# Side-chain swaps in a nanobody against a Phocaeicola DUF3791 protein

The target was a DUF3791 domain-containing protein from Phocaeicola, possibly a single domain of it. The site was mostly helical, with a mix of charged and hydrophobic side chains and a few loop residues.

Target sequence: MLHRKLNTRGLDAFSESDEERMSKIIIFAYVSSTAVDMDYDIKDKMEWTIIFIREFGRKYGLSMKQAFNYLSRFKGIDFIDRHYDYVHTQSFASMVDDIAEYCHRHGGALV

Starting binder, a 124-residue nanobody: EVQLVESGGGVVQPGGSLRLSCAASGFTISSSVMYWYRQAAGIERELIASIYSSGRTYYVDSVKGRFTISRDNSENTMYLQMNSLRAEDTGLYYCAALDLSDDDIFNLDDREYWGQGTLVTVSS

This is the structural model for those sequences.
């Protein structure tokens, strides 16, 4: 039985109007809120993360909002933030697969 | 109307070079992330190079050191210089853009733009 991996209901709950207008600010806060001892331009890290979210959504048939909500809920954004030094040097396709597996280990239904 | 138009594809021998161009109209590339995708027959398209609004670039390992992405904001045009071409580089090359001028990225489904592709064939 196809169970929770096709359930996107929780992914839509993030879409309040004020948060939609501030989506760059929300992503910026997520990727800049942890202590990072790196010389990255925060703008580059934010843009990489936006592309990643788009590529993740493309693989799993999710909108930008749905992909962001899933990645946020199941620690995918946290993984990117903590390991950016490594992840941005890898292909997007490779990182989509790895981070999907990481999210799955943290309760996500997508495989 | 927004357009991305690729040019510069063609047939080239292994070890040769090509320069692809991606001319943009209807939006400004300086506030966008721009990238090249490659699609070989029977394979999903692969993002191979990107250039961020800061000018910072990234490449997949298979093209690093051989391909150079660049842009000219005054001509609203992105480029891909491809050197030391190999048979496995054969495919359709698409340019793409995410227009990040709007702060609400959740509308990016409507602000992603694609070219029609230009064919690169590397064969002896």
């Amino acid at each position: 039985m196809l169970h929770r991996k096709l359930n996107t209901r929780g992914l839509d709950a993030f879409s309040e109007s004020d948060e939609e207008r501030m989506s760059k600010i929300i992503i910026f806060a997520y990727v800049s809120s942890t202590a990072v001892d790196m010389d990255y331009d925060i703008k580059d890290k934010m843009e990489w993360t936006i592309i990643f979210i788009r590529e993740f959504g493309r693989k799993y048939g999710l909108s930008m909002k749905q992909a962001f909500n899933y990645l946020s809920r199941f620690k995918g954004i946290d993984f990117i933030d903590r390991h950016y030094d490594y992840v941005h040097t890898q292909s997007f396709a490779s990182m989509v697969d790895d981070i999907a597996e990481y999210c799955h280990r943290h309760g996500g239904a997508l495989v | 109307e927004v357009q991305l138009v690729e040019s510069g594809g063609g047939v080239v021998q292994p070890g040769g070079s090509l320069r692809l161009s991606c001319a943009a109209s209807g939006f400004t590339i300086s506030s966008s992330v721009m990238y090249w995708y490659r699609q070989a027959a029977g394979i999903e398209r692969e993002l191979i190079a990107s250039i961020y609004s800061s000018g910072r670039t990234y490449y997949v390992d298979s093209v690093k050191g051989r391909f150079t992405i660049s842009r000219d904001n005054s001509e609203n045009t992105m480029y891909l210089q491809m050197n030391s071409l190999r048979a496995e580089d054969t495919g359709l090359y698409y340019c793409a853009a995410l227009d990040l001028s709007d702060d609400d990225i959740f509308n990016l489904d409507d602000r992603e733009y694609w070219g029609q592709g230009t064919l690169v064939t590397v064969s002896s």

All structures were computer models, and all binding outcomes were predicted from them rather than measured. Numbering is sequential along each chain and follows no antibody scheme. Residues belong to the binder unless marked as the target's.

At the start, CDR2 lay against target K43, D44, E47, W48 and I51, while CDR3 reached target I27, I50, R54 and M64, among others. CDR1 and the framework also touched the site. Each variant was made from, and compared with, the best design so far.

Variant 1. For binding to the target, S53H with Y58M was predicted to be neutral. In CDR2, H53 gave up serine's side-chain hydrogen bonds to target K43 and E47, but packed against the latter and kept a backbone hydrogen bond to it. Y58 had only grazed target H88, whereas M58 rested on target F92. New packing may have offset the lost bonds. Neither swap was kept.

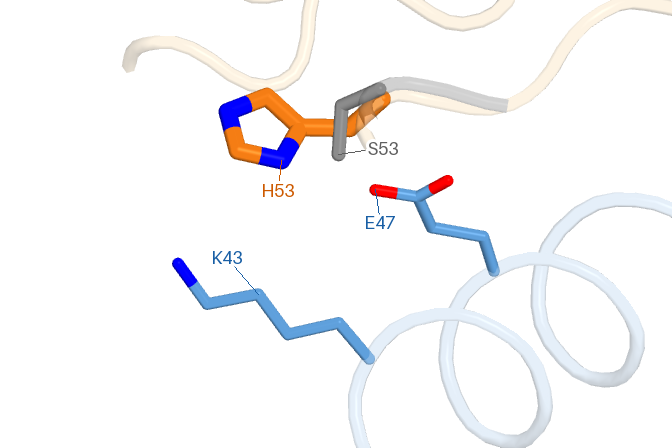
The S53H swap, with the old side chain in gray, the new one in orange, and target K43 and E47 in blue. Each close-up shows one of several predicted models, with close polar atoms joined by dashes; only those that persist from model to model count as bonds in the text.

Variant 2. The D103S form of the binder was predicted to grip the target about as tightly. In CDR3, a glancing contact with target K24 became a hydrogen bond between the two backbones, which requires no particular side chain. D104 moved away from the like charge of target E20, but F106 lost contact with target S23. The starting design stayed in place.

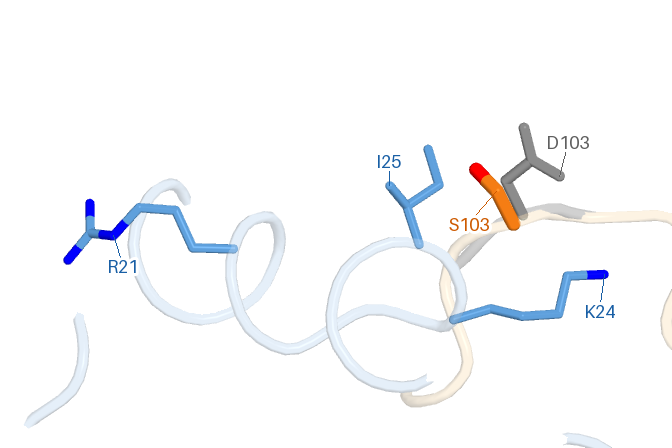
D103S beside target R21, K24 and I25.

Variant 3. Judged against the best design so far, I105T with E112V conferred greatly diminished predicted binding. In CDR3, I105 had packed against target I27 and I50, and E112 had formed salt bridges with target R54 and R58. The variant could not be placed reliably, so its contacts were unknown. Losing hydrophobic surface, negative charge or both could have been responsible, and the pair was dropped.

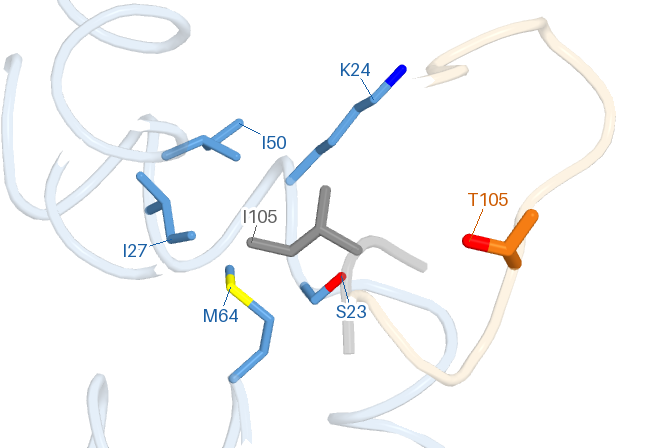
I105T, with the variant laid onto the earlier design's pose, near target I27, I50 and M64.

Variant 4. The takeaway for I105L was that predicted binding held steady. Leucine stayed against target I50 and exchanged target I27 for target S23. The position therefore seemed to tolerate a differently branched hydrophobic side chain of the same size. I105 was retained.

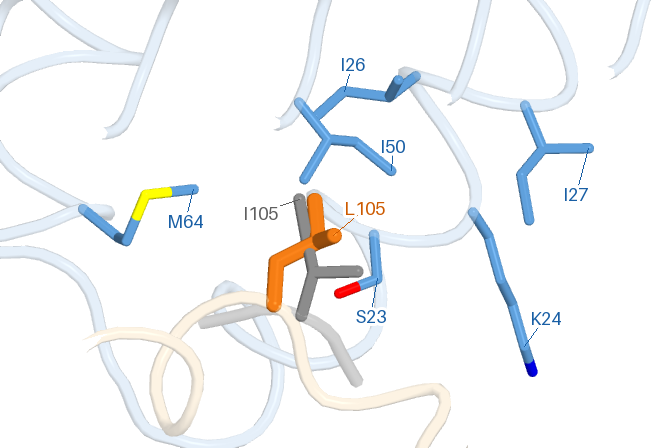
I105L among target S23, I27 and I50.

Variant 5. Y52F was flagged for a large predicted affinity gain. This CDR2 ring still packed against target E47, W48 and I51, and now met target D44 too. Elsewhere, R56 gained two hydrogen bonds to target H88 and framework Y37 reached target R58, although the S54 bond to target D44 and the D109 salt bridge to target R54 were among the losses. The hydroxyl at the tip of the rigid ring may have fitted poorly, so that removing it let the interface resettle. Y52F was carried forward.

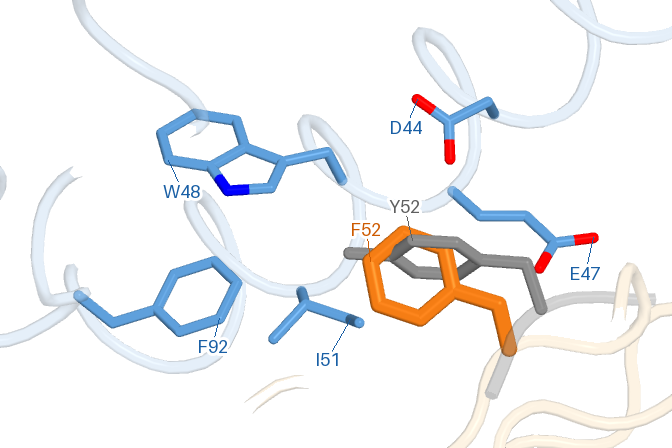
Y52F with target D44, E47, W48 and I51.

Variant 6. For modelled binding, S53K was detrimental. Lysine kept the backbone hydrogen bond to target E47 but replaced serine's side-chain bond with packing, and formed no salt bridge despite its opposite charge. V33 and L100 also lost contact with that glutamate. A long, flexible side chain probably suited this spot less well than a short hydroxyl, and the swap was dropped.

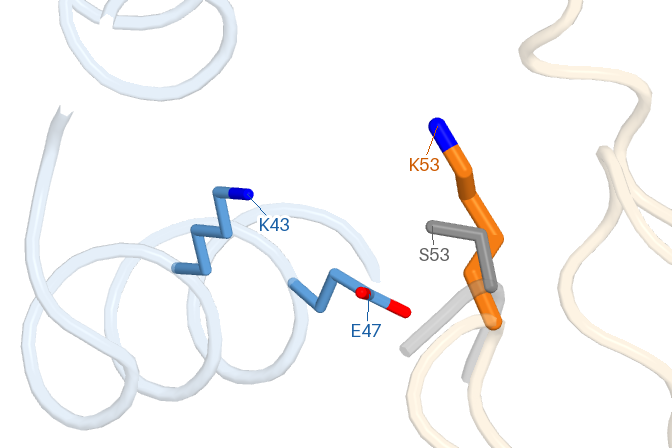
S53K next to target K43 and E47.

Variant 7. The form carrying D109Y and E112W was predicted to grip the target far less tightly. In CDR3, D109 had lain against target S63 and M64 and hydrogen-bonded to the latter's backbone, while E112 had paired with target R54 and R58. With both acids replaced by bulky aromatics, no dependable model of the complex emerged. Lost charge and crowding were both plausible causes, and neither swap was kept.

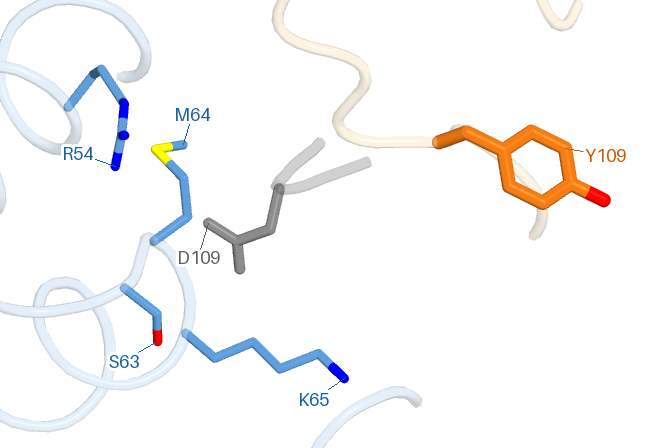
D109Y, with the variant laid onto the earlier design's pose, near target R54, S63, M64 and K65.

Variant 8. Compared with the best design so far, L108W conferred diminished predicted binding. In CDR3, tryptophan preserved leucine's contacts with target I50 and M64 and added target I27, while R56 stopped packing against target H88. The contacts did not clearly explain the decline, though the larger ring may have shifted the binder. L108 was retained.

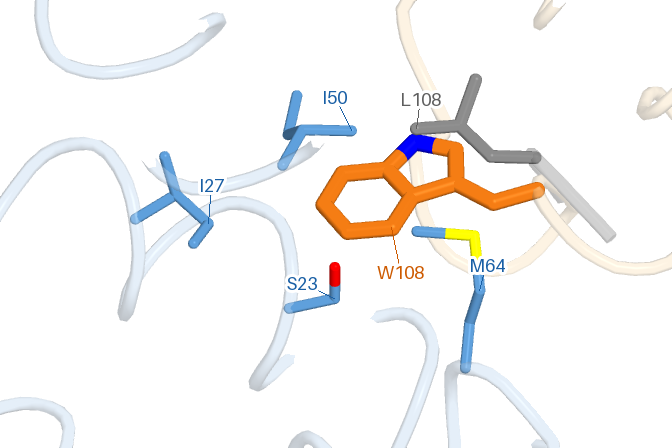
L108W among target I27, I50 and M64.

Variant 9. With F52N and Y58T, predicted binding deteriorated. N52 hydrogen-bonded to target D44 but no longer reached target W48 or I51. Y58 by now packed against target S91 and F92 and hydrogen-bonded to the latter's backbone, whereas T58 kept only the packing on target F92. R56 also lost its hold on target H88. Either shorter side chain could have accounted for the result, and both were dropped.

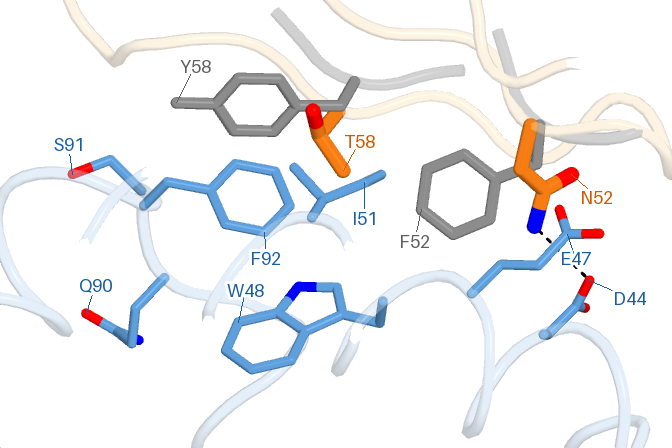
F52N and Y58T with target D44, W48, I51, S91 and F92.

Variant 10. Y58F with D103S was flagged for a predicted affinity loss. F58 stayed against target F92 but lacked the hydroxyl that had bonded to its backbone, and it lost target S91. At position 103, a backbone hydrogen bond to target K24 gave way to a faint contact with target M46. This variant alone could not separate the two effects, and it was set aside.

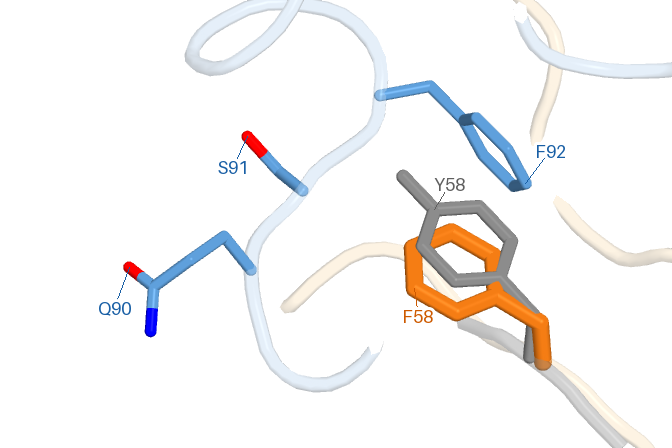
Y58F near target Q90, S91 and F92.

Variant 11. Y58F alone was predicted to be detrimental to binding. The ring packed against target Q90, S91 and F92, but the hydrogen bond to the target F92 backbone was again absent. Broader packing apparently did not replace that bond, and this swap could have been enough to explain the preceding result. Y58 stayed.

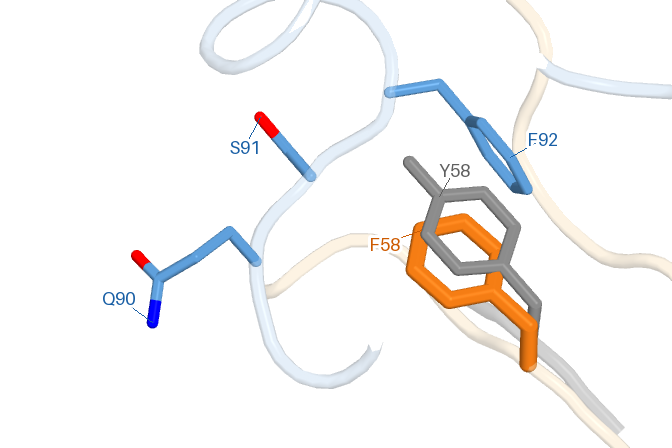
The single Y58F swap beside target Q90, S91 and F92.

Variant 12. The R56F form was predicted to hold the target less tightly. In CDR2, arginine had linked two parts of the site through a salt bridge to target D44 and hydrogen bonds to the side chain and backbone of target H88. Phenylalanine, which has neither a charge nor a hydrogen-bond donor, merely rested on target D44. Polar contacts regained by S54 and D109 seemed not to compensate, and R56 was retained.

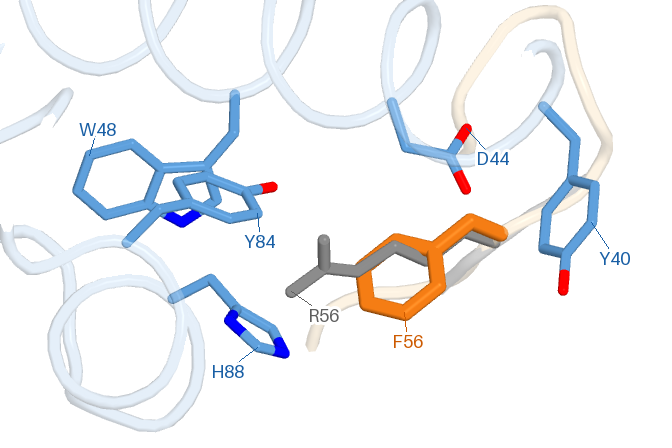
R56F with target D44, Y84 and H88.

Variant 13. Relative to the best design so far, L108R conferred weaker computed binding. Arginine left the hydrophobic contacts with target I50 and M64 and lay close to the positive charge of target K65. Neighbouring D109 lost its hydrogen bond to the target M64 backbone. Lost packing and charge repulsion probably both contributed, and the swap was dropped.

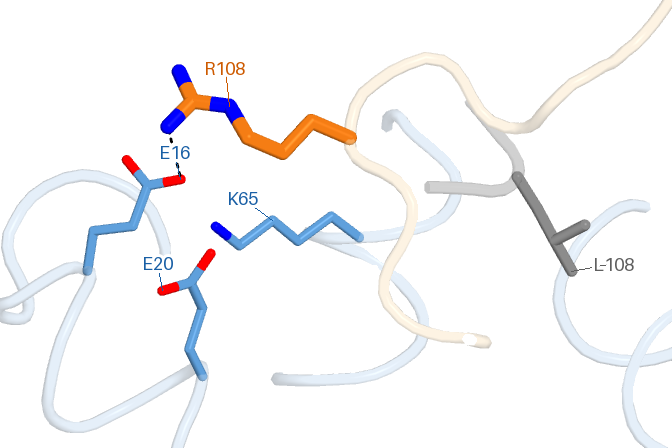
L108R, with the old binder laid onto the new pose, near target E16, E20 and K65.

Variant 14. The takeaway for E112W was that predicted binding deteriorated sharply. Tryptophan still lay against target R54, but the salt bridges to target R54 and R58 were gone. This suggested that the acid mattered more than packing here. Its removal may also have contributed to the large losses in variants 3 and 7. The best design so far was unchanged.

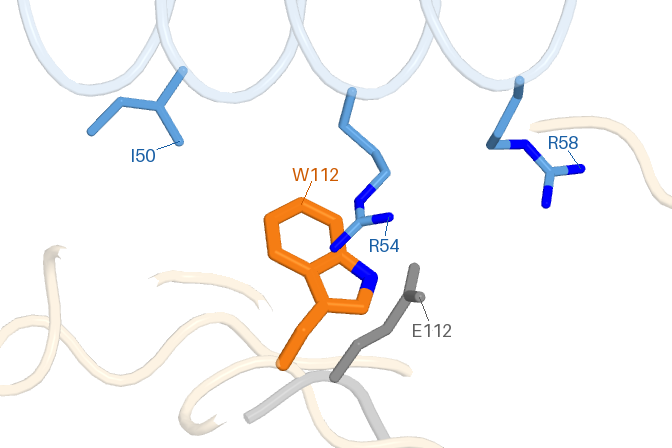
E112W beside target I50, R54 and R58.

Variant 15. F52Q with S53T was flagged for a predicted affinity gain. Q52 lost the ring's contact with target W48 but hydrogen-bonded to both the side chain and backbone of target D44. Being one methylene longer than asparagine, it may have been better able to keep its packing on target I51 as well as target E47. T53 preserved serine's hydrogen bonds to target E47 and added packing. S54 regained its bond to target D44, while R56 and Y58 lost theirs to the target backbone. Neither swap was tested alone, and both were carried forward.

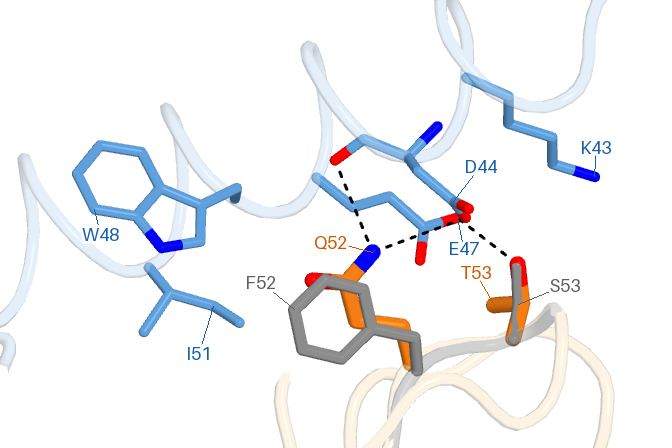
F52Q and S53T with target D44, E47, W48 and I51.

Variant 16. For predicted binding, R56Y with D103M was neutral. In this background R56 was only packing against target D44, and tyrosine brushed target D44 and H88. D103 had no stable partner, whereas methionine reached target M46. Arginine may have had less to lose than in variant 12, or the methionine may have offset a loss. The pair was not kept.

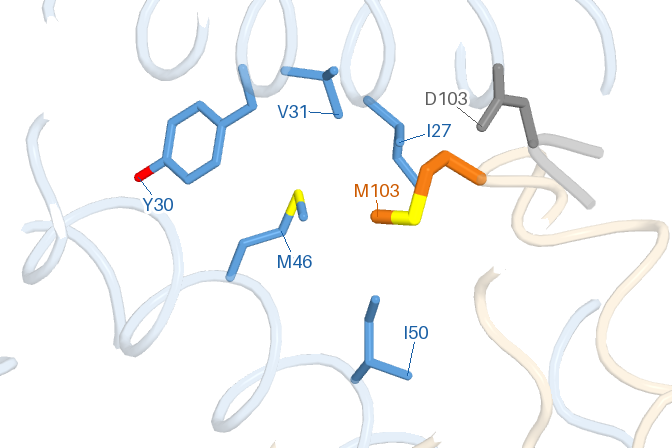
D103M near target I27, M46 and I50.

Variant 17. The form carrying S101D and E112D was predicted to grip the target more tightly. Position 101 in CDR3 made no lasting target contact before or after. The shorter D112 kept the salt bridge to target R54, lost the one to target R58, and packed against target R54 and M64. In the framework, Y37 gained a hydrogen bond to target R54 and the R45 backbone gained one to target R58. Y58 again bonded to the target F92 backbone. The shorter acid may have allowed a closer fit, but an indirect effect of D101 could not be excluded. Both swaps were kept.

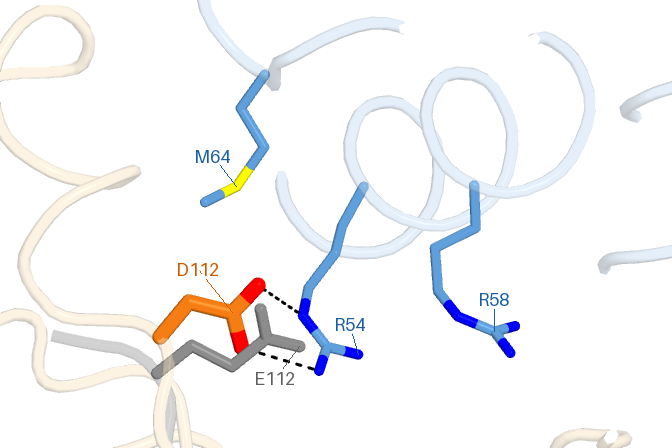
E112D with target R54, R58 and M64.

Variant 17 was the best design overall. It differed from the start by Y52Q, S53T, S101D and E112D, its predicted binding was far better, and its interface was modelled with confidence.

Final sequence: EVQLVESGGGVVQPGGSLRLSCAASGFTISSSVMYWYRQAAGIERELIASIQTSGRTYYVDSVKGRFTISRDNSENTMYLQMNSLRAEDTGLYYCAALDLDDDDIFNLDDRDYWGQGTLVTVSS

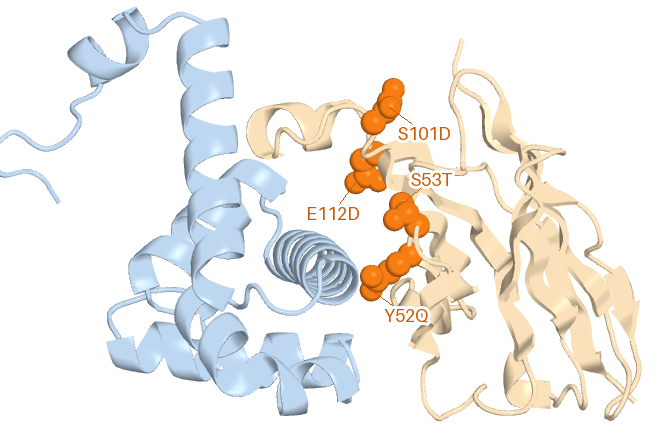
The whole final complex, with the target in pale blue, the binder in pale orange and the side chains that differ from the start as orange spheres.

For this target, the predictions favored an acid at binder position 112, facing target R54. Both glutamate and aspartate served, and every variant without the charge fared far worse. In CDR2, they favored glutamine at 52 together with threonine at 53, combining hydrogen bonds to target D44 and E47 with packing on target I51. Phenylalanine also far outranked tyrosine at 52, whereas position 58 did better with tyrosine, whose hydroxyl could reach the target F92 backbone. Arginine was preferred to phenylalanine at 56, where it spanned target D44 and H88.

In CDR3, the predictions favored medium-sized aliphatic side chains: leucine at 108 against target I50 and M64, and isoleucine or leucine at 105. They argued against tryptophan or arginine at 108, lysine at 53, and shortening 52 and 58 together.